Mutations in a nanobody against a Pseudoxanthomonas cytochrome c

The nanobody covered a surface of loops and short helical stretches on a mono/diheme cytochrome c family protein from Pseudoxanthomonas. Aromatic and aliphatic side chains made up much of this surface, with an arginine at one edge. All structures and effects described here came from computation, and none was measured by experiment.

Target sequence: MGASGQAADAVPFTAQQSAQGARVYAQHCAACHGQQLEGFSGPVLAGPAFYGREMGVPLHATFQYMAREMPVGRPGSLRREDYAALMALILEKNGYPAGDVALDYDTALHADAPLYFHRP

Starting nanobody: QVQLVESGGGLVQAGGSLRLSCAASGRTFNIENMGWFRQAPGKERDIVAAINVRDGNTYYADSVKGRFTISRDNAKNTVYLQMNSLKPEDTAVYYCNAVYRSDDYGLKKMSWGQGTQVTVSS

Co-folded model of the target and the binder:
């Protein structure tokens, strides 16, 4: 009977993608965004100081900006699967559940799901 | 949406000092973080220092700790980089950077200045 619908906020990614994202992140992102996505010279990418749900930031806005403008030294230089893996890392560190379906680059470019920190 | 202009670069002898300035204009109320990066010839652009506008927390690269100080004018639109005990390895183009909340869903974006040359001679 009456099911709770959270499907509109669901974003597919795998734990394997997030692990790949962590490796890419350590090489290219951590100097500016912190070892734990906590922010440094660049903005916070996860945790209580990240976007709140009320802001309505769609995933595609963050993904498009990251894929175009990051990393700072060489914008747009990573492989498509590396950008998807970075997004998977950001999702996992913000409390989104991993699953069995990988996040695809083109899916991330158009994803309307909100991107925000899930309080534990 | 945020424009940044650096000034204060120049030629200085090793051991000397310089003070860089970065003036922000445009949507300056939305600035959350400002900082300095530098790029030496043949190298990637690297972080030097940053200041969080909201809480005043500062960050420094290990190579400049104790020698460089980032600060912000009470008027809110200008940050400074005081560079003391300069070394030839500090020679680079210095770029001001700002992180700001955009009108694109509130997404945080970056803006950069055009750079100012700092040359430290032996």
């Amino acid at each position: 009977m009456g099911a709770s619908g959270q499907a509109a906020d669901a974003v597919p990614f795998t734990a394997q993608q997030s692990a790949q994202g962590a490796r890419v992140y350590a090489q290219h992102c951590a100097a500016c965004h912190g070892q734990q996505l906590e922010g440094f010279s660049g903005p916070v990418l996860a945790g209580p100081a990240f976007y709140g749900r009320e802001m309505g930031v769609p995933l595609h806005a963050t993904f498009q900006y990251m894929a175009r403008e990051m990393p700072v030294g060489r914008p747009g230089s990573l492989r498509r699967e590396d950008y998807a893996a970075l997004m998977a890392l950001i999702l996992e560190k913000n409390g989104y559940p991993a699953g069995d379906v990988a996040l695809d680059y083109d899916t991330a470019l158009h994803a309307d799901a909100p991107l925000y920190f899930h309080r534990p | 949406q945020v424009q940044l202009v650096e000034s204060g670069g120049g030629l200085v002898q090793a051991g000397g000092s310089l003070r860089l300035s970065c003036a922000a204009s445009g949507r300056t109320f939305n600035i959350e973080n400002m900082g300095w990066f530098r790029q030496a010839p043949g190298k990637e652009r690297d972080i030097v220092a940053a200041i969080n506008v909201r809480d005043g927390n500062t960050y420094y690269a290990d190579s400049v700790k104790g020698r460089f100080t980032i600060s912000r004018d009470n008027a809110k639109n200008t940050v400074y980089l005081q560079m003391n005990s300069l070394k030839p390895e500090d020679t680079a183009v210095y770029y001001c950077n700002a992180v700001y909340r955009s009108d694109d869903y509130g997404l945080k974006k970056m803006s950069w200045g055009q750079g100012t040359q700092v040359t430290v001679s032996s």

Residues were numbered sequentially along each chain, not by an antibody scheme. Initially, the binder's CDR3 lay against target Pro43, Tyr51 and the helix bearing Ala61, Thr62 and Tyr65. Its CDR1, CDR2 and framework met target Phe40 and Ser41, and framework Glu44 formed a salt bridge with target Arg74. Each step mutated the parent, meaning the best design up to that point.

Step 1. V99M, Y105I and L107V changed three CDR3 residues. Val99 had packed against target Pro43, Tyr105 against Pro58 and Ala61, and Leu107 against Ala61, Thr62 and Tyr65. With the parent as the baseline, the mutations sharply lowered predicted affinity. No reliable pose emerged, so the loss of the aromatic ring at 105 was only one possible cause.

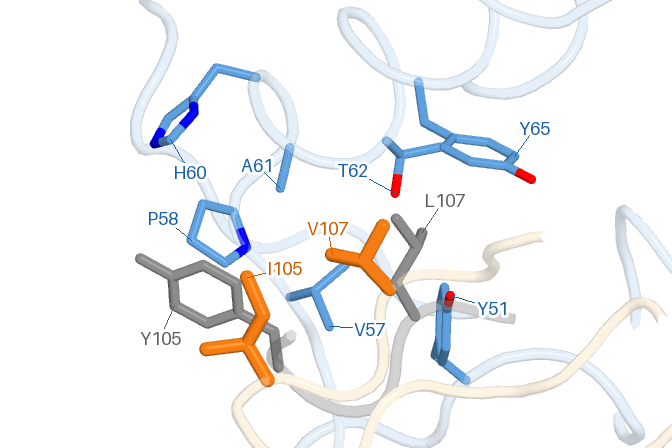
L107V and Y105I near target Pro58, Ala61 and Tyr65, with old side chains gray, new ones orange and target residues blue. These views use one predicted model apiece and draw its polar contacts as dashes; the discussion ignores those that don't recur across predictions.

Step 2. V99I and L107F enlarged the binder residues facing target Pro43 and the Ala61–Tyr65 helix, respectively. Carrying both, the nanobody was predicted to be a much weaker binder than the parent. It could not be placed with confidence, perhaps because one or both sites lacked room for the added bulk.

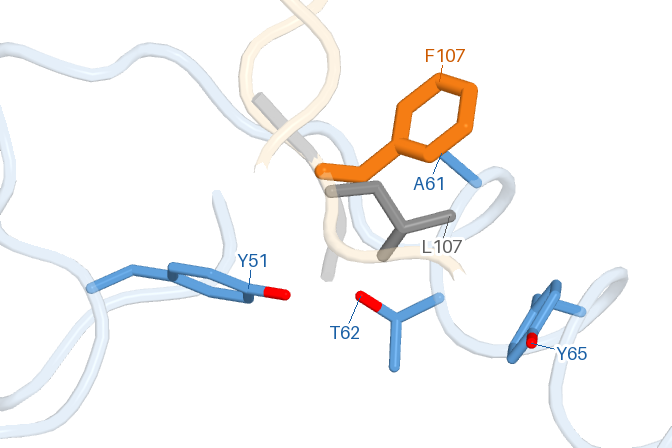
L107F laid onto the parent's pose beside target Ala61, Thr62 and Tyr65.

Step 3. Y59N replaced the CDR2 tyrosine lying on target Phe40, and L107I reshaped the leucine on the helix. With these mutations, predicted binding came out stronger than for the parent, and both were carried forward. Asn59 still touched Phe40, while Ile107 kept Ala61 and Tyr65 and exchanged Thr62 for Val57. Binder Ile47 and Ala50 also gained contact with Phe40, and Tyr105 with target His60. The interface may have settled more closely, although neither mutation could be credited alone.

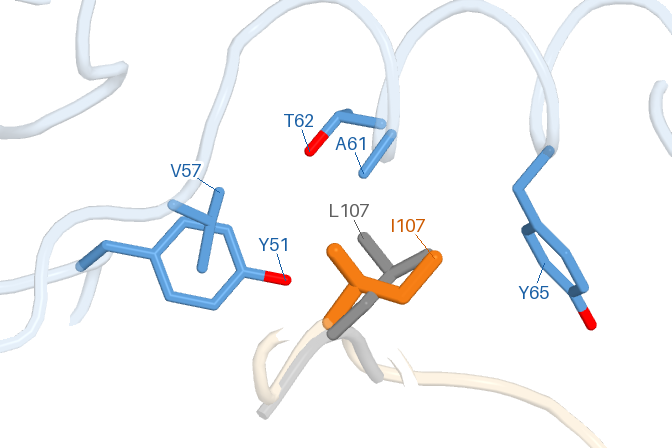
L107I among target Val57, Ala61, Thr62 and Tyr65.

Step 4. I107S and M110W both lay in CDR3. Ile107 had contacted target Val57, Ala61 and Tyr65, while Met110 had packed on Met70 and Val72 and hydrogen-bonded to Tyr65 through its backbone. Relative to the parent, the pair made the predicted interaction far weaker. No dependable pose was found. Serine probably gave up nonpolar packing, and the rigid tryptophan may not have fitted where a flexible methionine had.

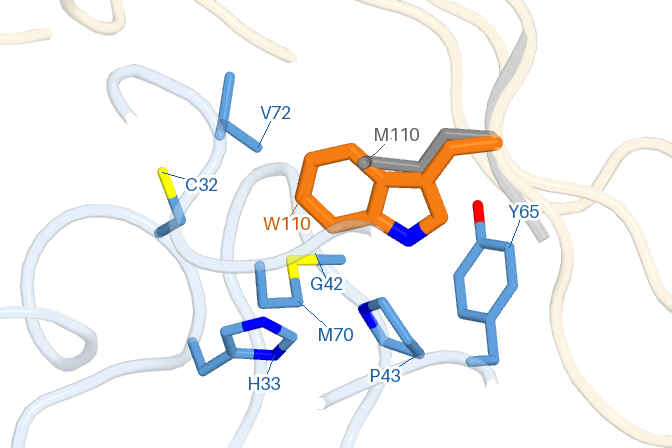
M110W laid onto the parent's pose near target Tyr65, Met70 and Val72.

Step 5. A50I enlarged a CDR2 alanine touching target Phe40 and Ser41, and K109I replaced a CDR3 lysine lying against Tyr65. Measured against the parent's modelled affinity, that of the variant was lower. Both isoleucines kept the same partners, but framework Phe37 lost contact with target Cys32. Extra bulk at 50 may have nudged the neighboring framework away.

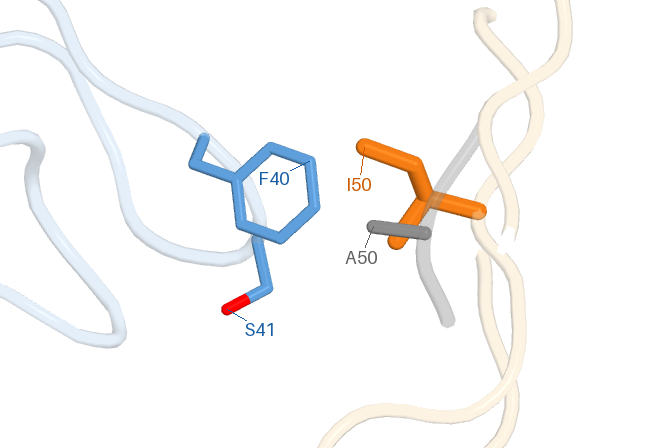
A50I beside target Phe40 and Ser41.

Step 6. Y105Q and G106R altered adjacent CDR3 residues. Tyr105 had rested on target Pro58, His60 and Ala61, whereas Gly106 had only grazed Tyr51 and Val57. Carrying these mutations, the nanobody was expected to bind far more weakly than the parent. Its placement was uncertain. Aromatic rings pack well on proline, so removing one was a plausible cost, as was crowding the loop with arginine.

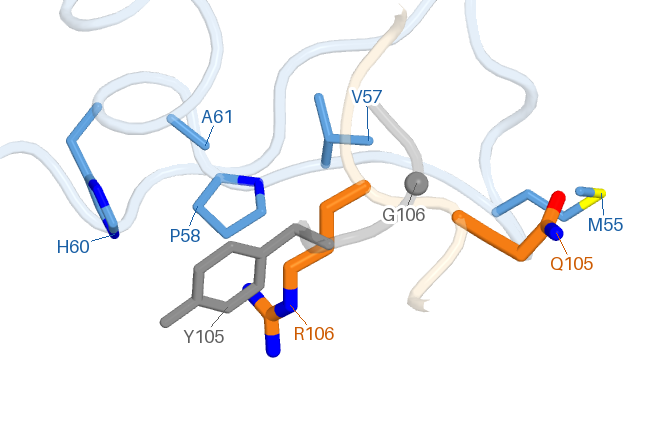
Y105Q and G106R laid onto the parent's pose near target Val57, Pro58, His60 and Ala61.

Step 7. Y105H put a smaller ring at the Pro58 contact. K108Q replaced a CDR3 lysine that had packed on target Pro43 and Tyr51, with a backbone hydrogen bond to the latter. With the pair, computed binding came out weaker than for the parent. Gln108 preserved the lysine's contacts, but His105 touched only Pro58. Lost packing on His60 and Ala61 was the likelier explanation.

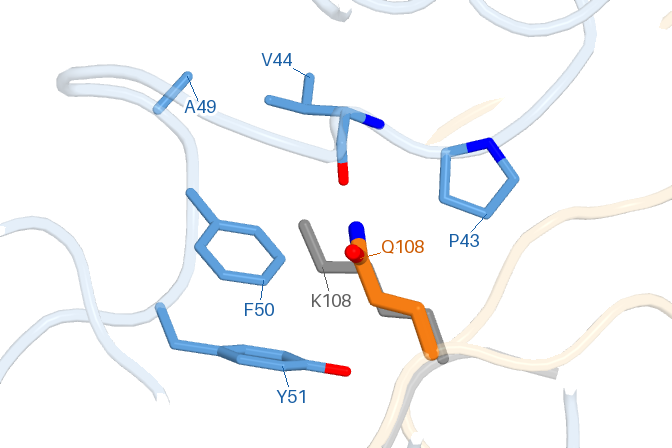
K108Q beside target Pro43 and Tyr51.

Step 8. I107L, K108S and K109N changed the CDR3 stretch covering target Pro43, Tyr51, Val57, Ala61 and Tyr65. Relative to the parent, they made the modelled interaction much weaker. No convincing pose remained. Leucine at 107 had been tolerated in the starting design, which suggested that the short polar residues at 108 and 109 could not replace the packing of lysine's long hydrocarbon chain.

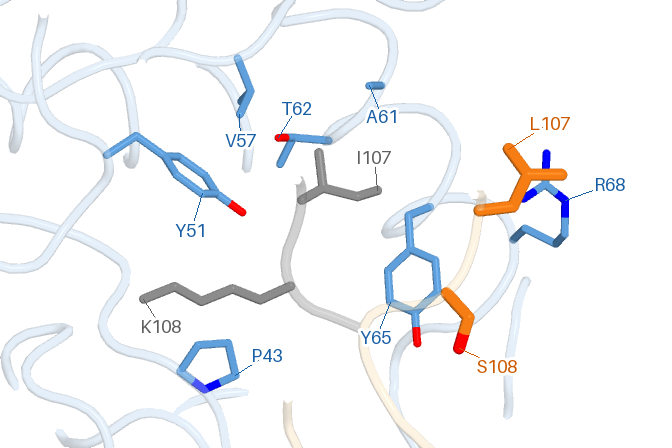
I107L and K108S laid onto the parent's pose near target Pro43, Tyr51, Ala61 and Tyr65.

Step 9. N59Y restored the original residue against target Phe40, and Y105Q replaced the ring on Pro58, His60 and Ala61. With the parent as the baseline, predicted affinity fell steeply. The pose was again unreliable. Because Tyr59 had supported a pose in the starting design, suspicion fell mainly on Gln105, which this variant shared with step 6.

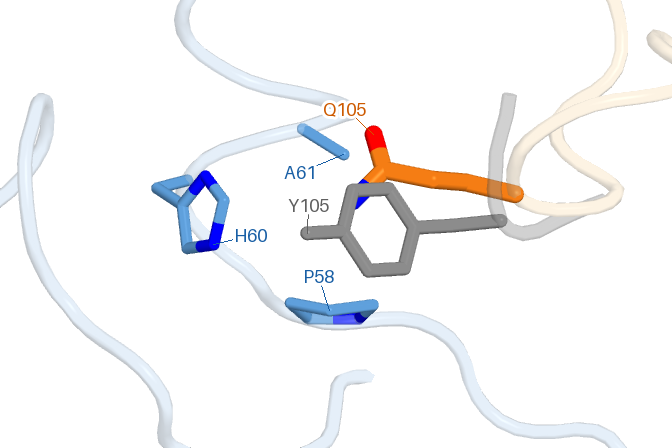
Y105Q near target Pro58, His60 and Ala61.

Step 10. N59Q lengthened the binder side chain on target Phe40, and K109D reversed the charge of the one on Tyr65. Carrying both, the design was probably a far weaker binder than the parent, according to the predictions. No trustworthy complex was obtained. A short carboxylate seemed poorly suited to packing on an aromatic ring, although Gln59 could also have contributed.

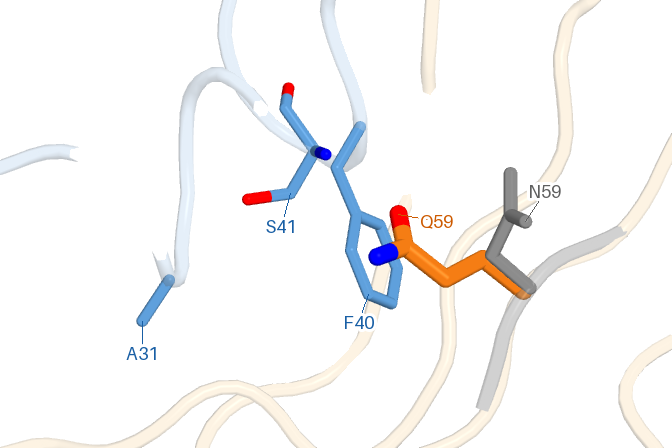
N59Q laid onto the parent's pose near target Ala31, Phe40 and Ser41.

Step 11. V99E and M110Y replaced the CDR3 valine on target Pro43 and the methionine contacting Tyr65, Met70 and Val72. With these mutations, predicted binding came out far weaker than for the parent. The binder's position could not be established. Burying a charge against proline or forcing a ring into the methionine's space could each have been responsible.

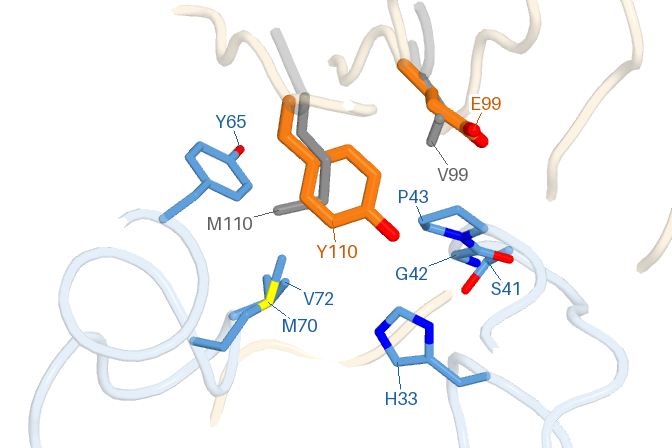
M110Y and V99E near target Pro43, Tyr65, Met70 and Val72.

Step 12. E32Y changed a CDR1 glutamate with no steady target contact, while K108F and K109I replaced the lysines on target Pro43 and Tyr51 and on Tyr65, respectively. Relative to the parent, the three made the predicted interaction stronger, and all were retained. Tyr32 reached Pro43, Phe108 kept the lysine's packing and backbone hydrogen bond, and Ile109 stayed on Tyr65. Binder Glu44 gained contact with target Gly73, and Ile107 with Tyr51. Replacing charges with rings around Pro43 probably suited this nonpolar patch. K109I had also appeared in step 5, so its own effect remained unclear.

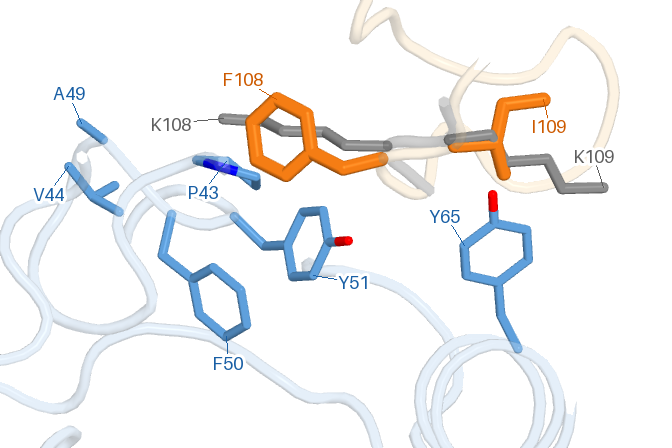
K108F and K109I beside target Pro43, Tyr51 and Tyr65.

Step 13. R101S shortened a CDR3 arginine that had packed on target Tyr51, and Y105R replaced the tyrosine on Pro58, His60 and Ala61. Taking the parent as the baseline, the pair greatly lowered predicted affinity. No pose was credible, as with every earlier variant lacking a ring at 105, though lost packing at 101 may have added to the effect.

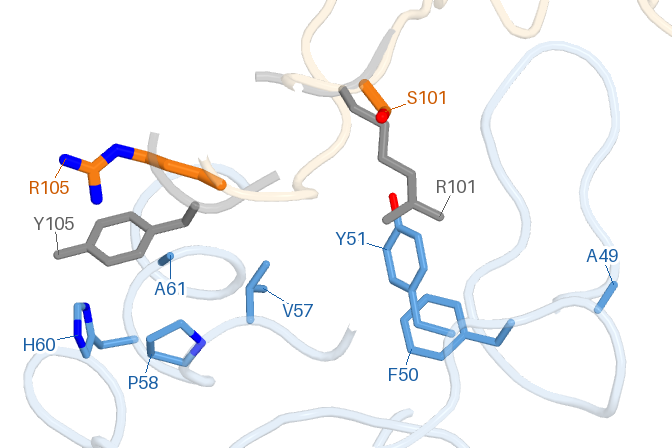
Y105R and R101S near target Tyr51, Pro58, His60 and Ala61.

Step 14. N59S shortened the binder residue on target Phe40, and F108Y added a hydroxyl to the ring on Pro43 and Tyr51. Carrying them, the nanobody was modelled as a weaker binder than the parent. Both positions kept their contacts, which left the decline unexplained.

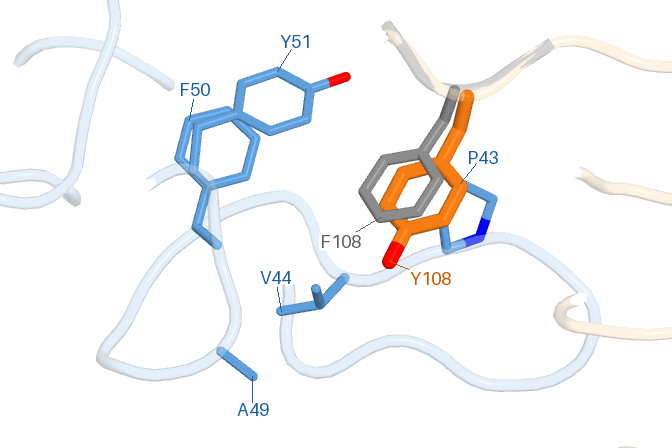
F108Y beside target Pro43 and Tyr51.

Step 15. F29S and N30S changed two CDR1 residues, neither in steady contact with the target. With the two serines, computed binding came out stronger than for the parent, and both were kept. They made no steady contact either, so any benefit was presumably indirect, perhaps through the conformation of the loop.

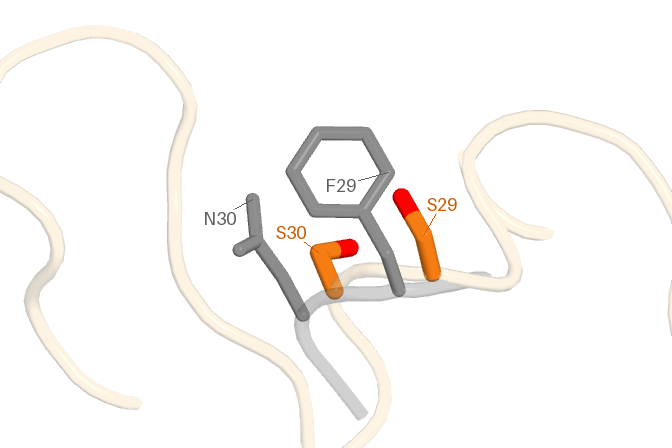
F29S and N30S, with no target residue close enough to be drawn.

Step 16. R101W and G106S replaced CDR3 residues that had only brushed target Tyr51 and Met55, and M110I replaced the methionine on Met70 and Val72. Relative to the parent, the three made the predicted interaction far weaker. Trp101 packed on Tyr51 and Met55, and Ser106 grazed Val57. Ile110 kept the backbone hydrogen bond to Tyr65 but lost Met70 and Val72. Binder Tyr105 also lost Pro58 and Ala61, and Ile107 lost Tyr51, suggesting that one new contact had come at the cost of displacing the loop.

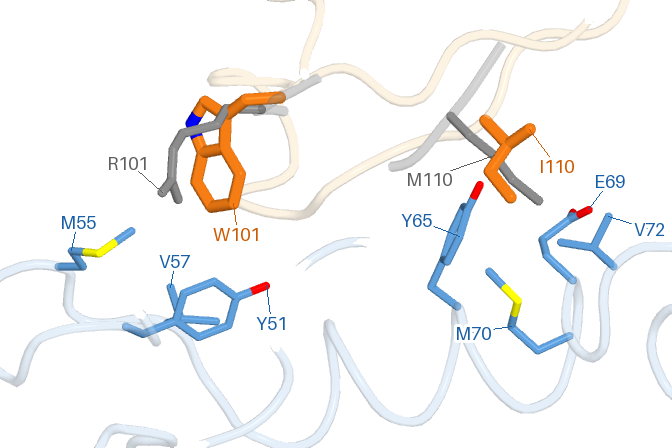
M110I and R101W near target Tyr51, Met55, Tyr65, Met70 and Val72.

The best design came from step 15 and carried F29S, N30S, E32Y, Y59N, L107I, K108F and K109I. It had a confidently modelled interface and was predicted to bind far more strongly than the starting nanobody.

Final nanobody: QVQLVESGGGLVQAGGSLRLSCAASGRTSSIYNMGWFRQAPGKERDIVAAINVRDGNTNYADSVKGRFTISRDNAKNTVYLQMNSLKPEDTAVYYCNAVYRSDDYGIFIMSWGQGTQVTVSS

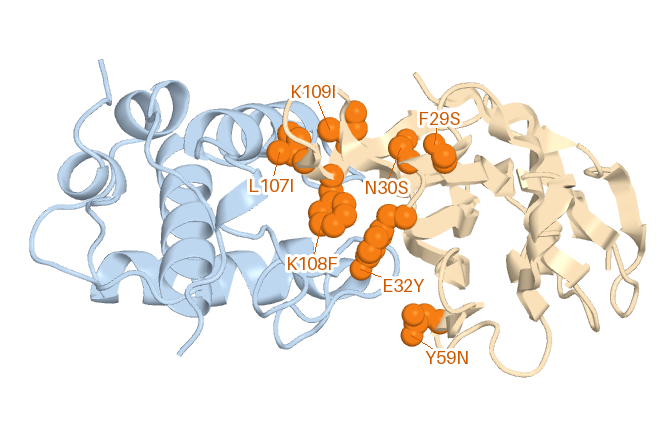
The final complex, with the target pale blue, the binder pale orange and side chains that differ from the start as orange spheres.

Overall, the predictions favored a largely nonpolar, closely fitted CDR3, although no mutation was tested alone. The preferred arrangement placed binder Tyr105 on target Pro58 and Ala61, Ile107 on Tyr51, Val57 and Ala61, and Ile109 on Tyr65. Binder Tyr32, Val99 and Phe108 surrounded target Pro43, and the flexible Met110 lay on Met70 and Val72. Backbone hydrogen bonds tied positions 108 and 110 to target Tyr51 and Tyr65.

Outside CDR3, the favored design had a small Ala50 and a compact Asn59 at the target's Phe40–Ser41 loop, and serines at 29 and 30. It retained the hydrogen bonds from binder Asn33 to that loop's backbone, the framework packing of Phe37, Ile47 and Trp112, and the salt bridge from Glu44 to target Arg74. The predictions disfavored combinations that replaced Tyr105, Val99, Gly106 or Met110, enlarged Ala50, or put short polar side chains at 107 to 109.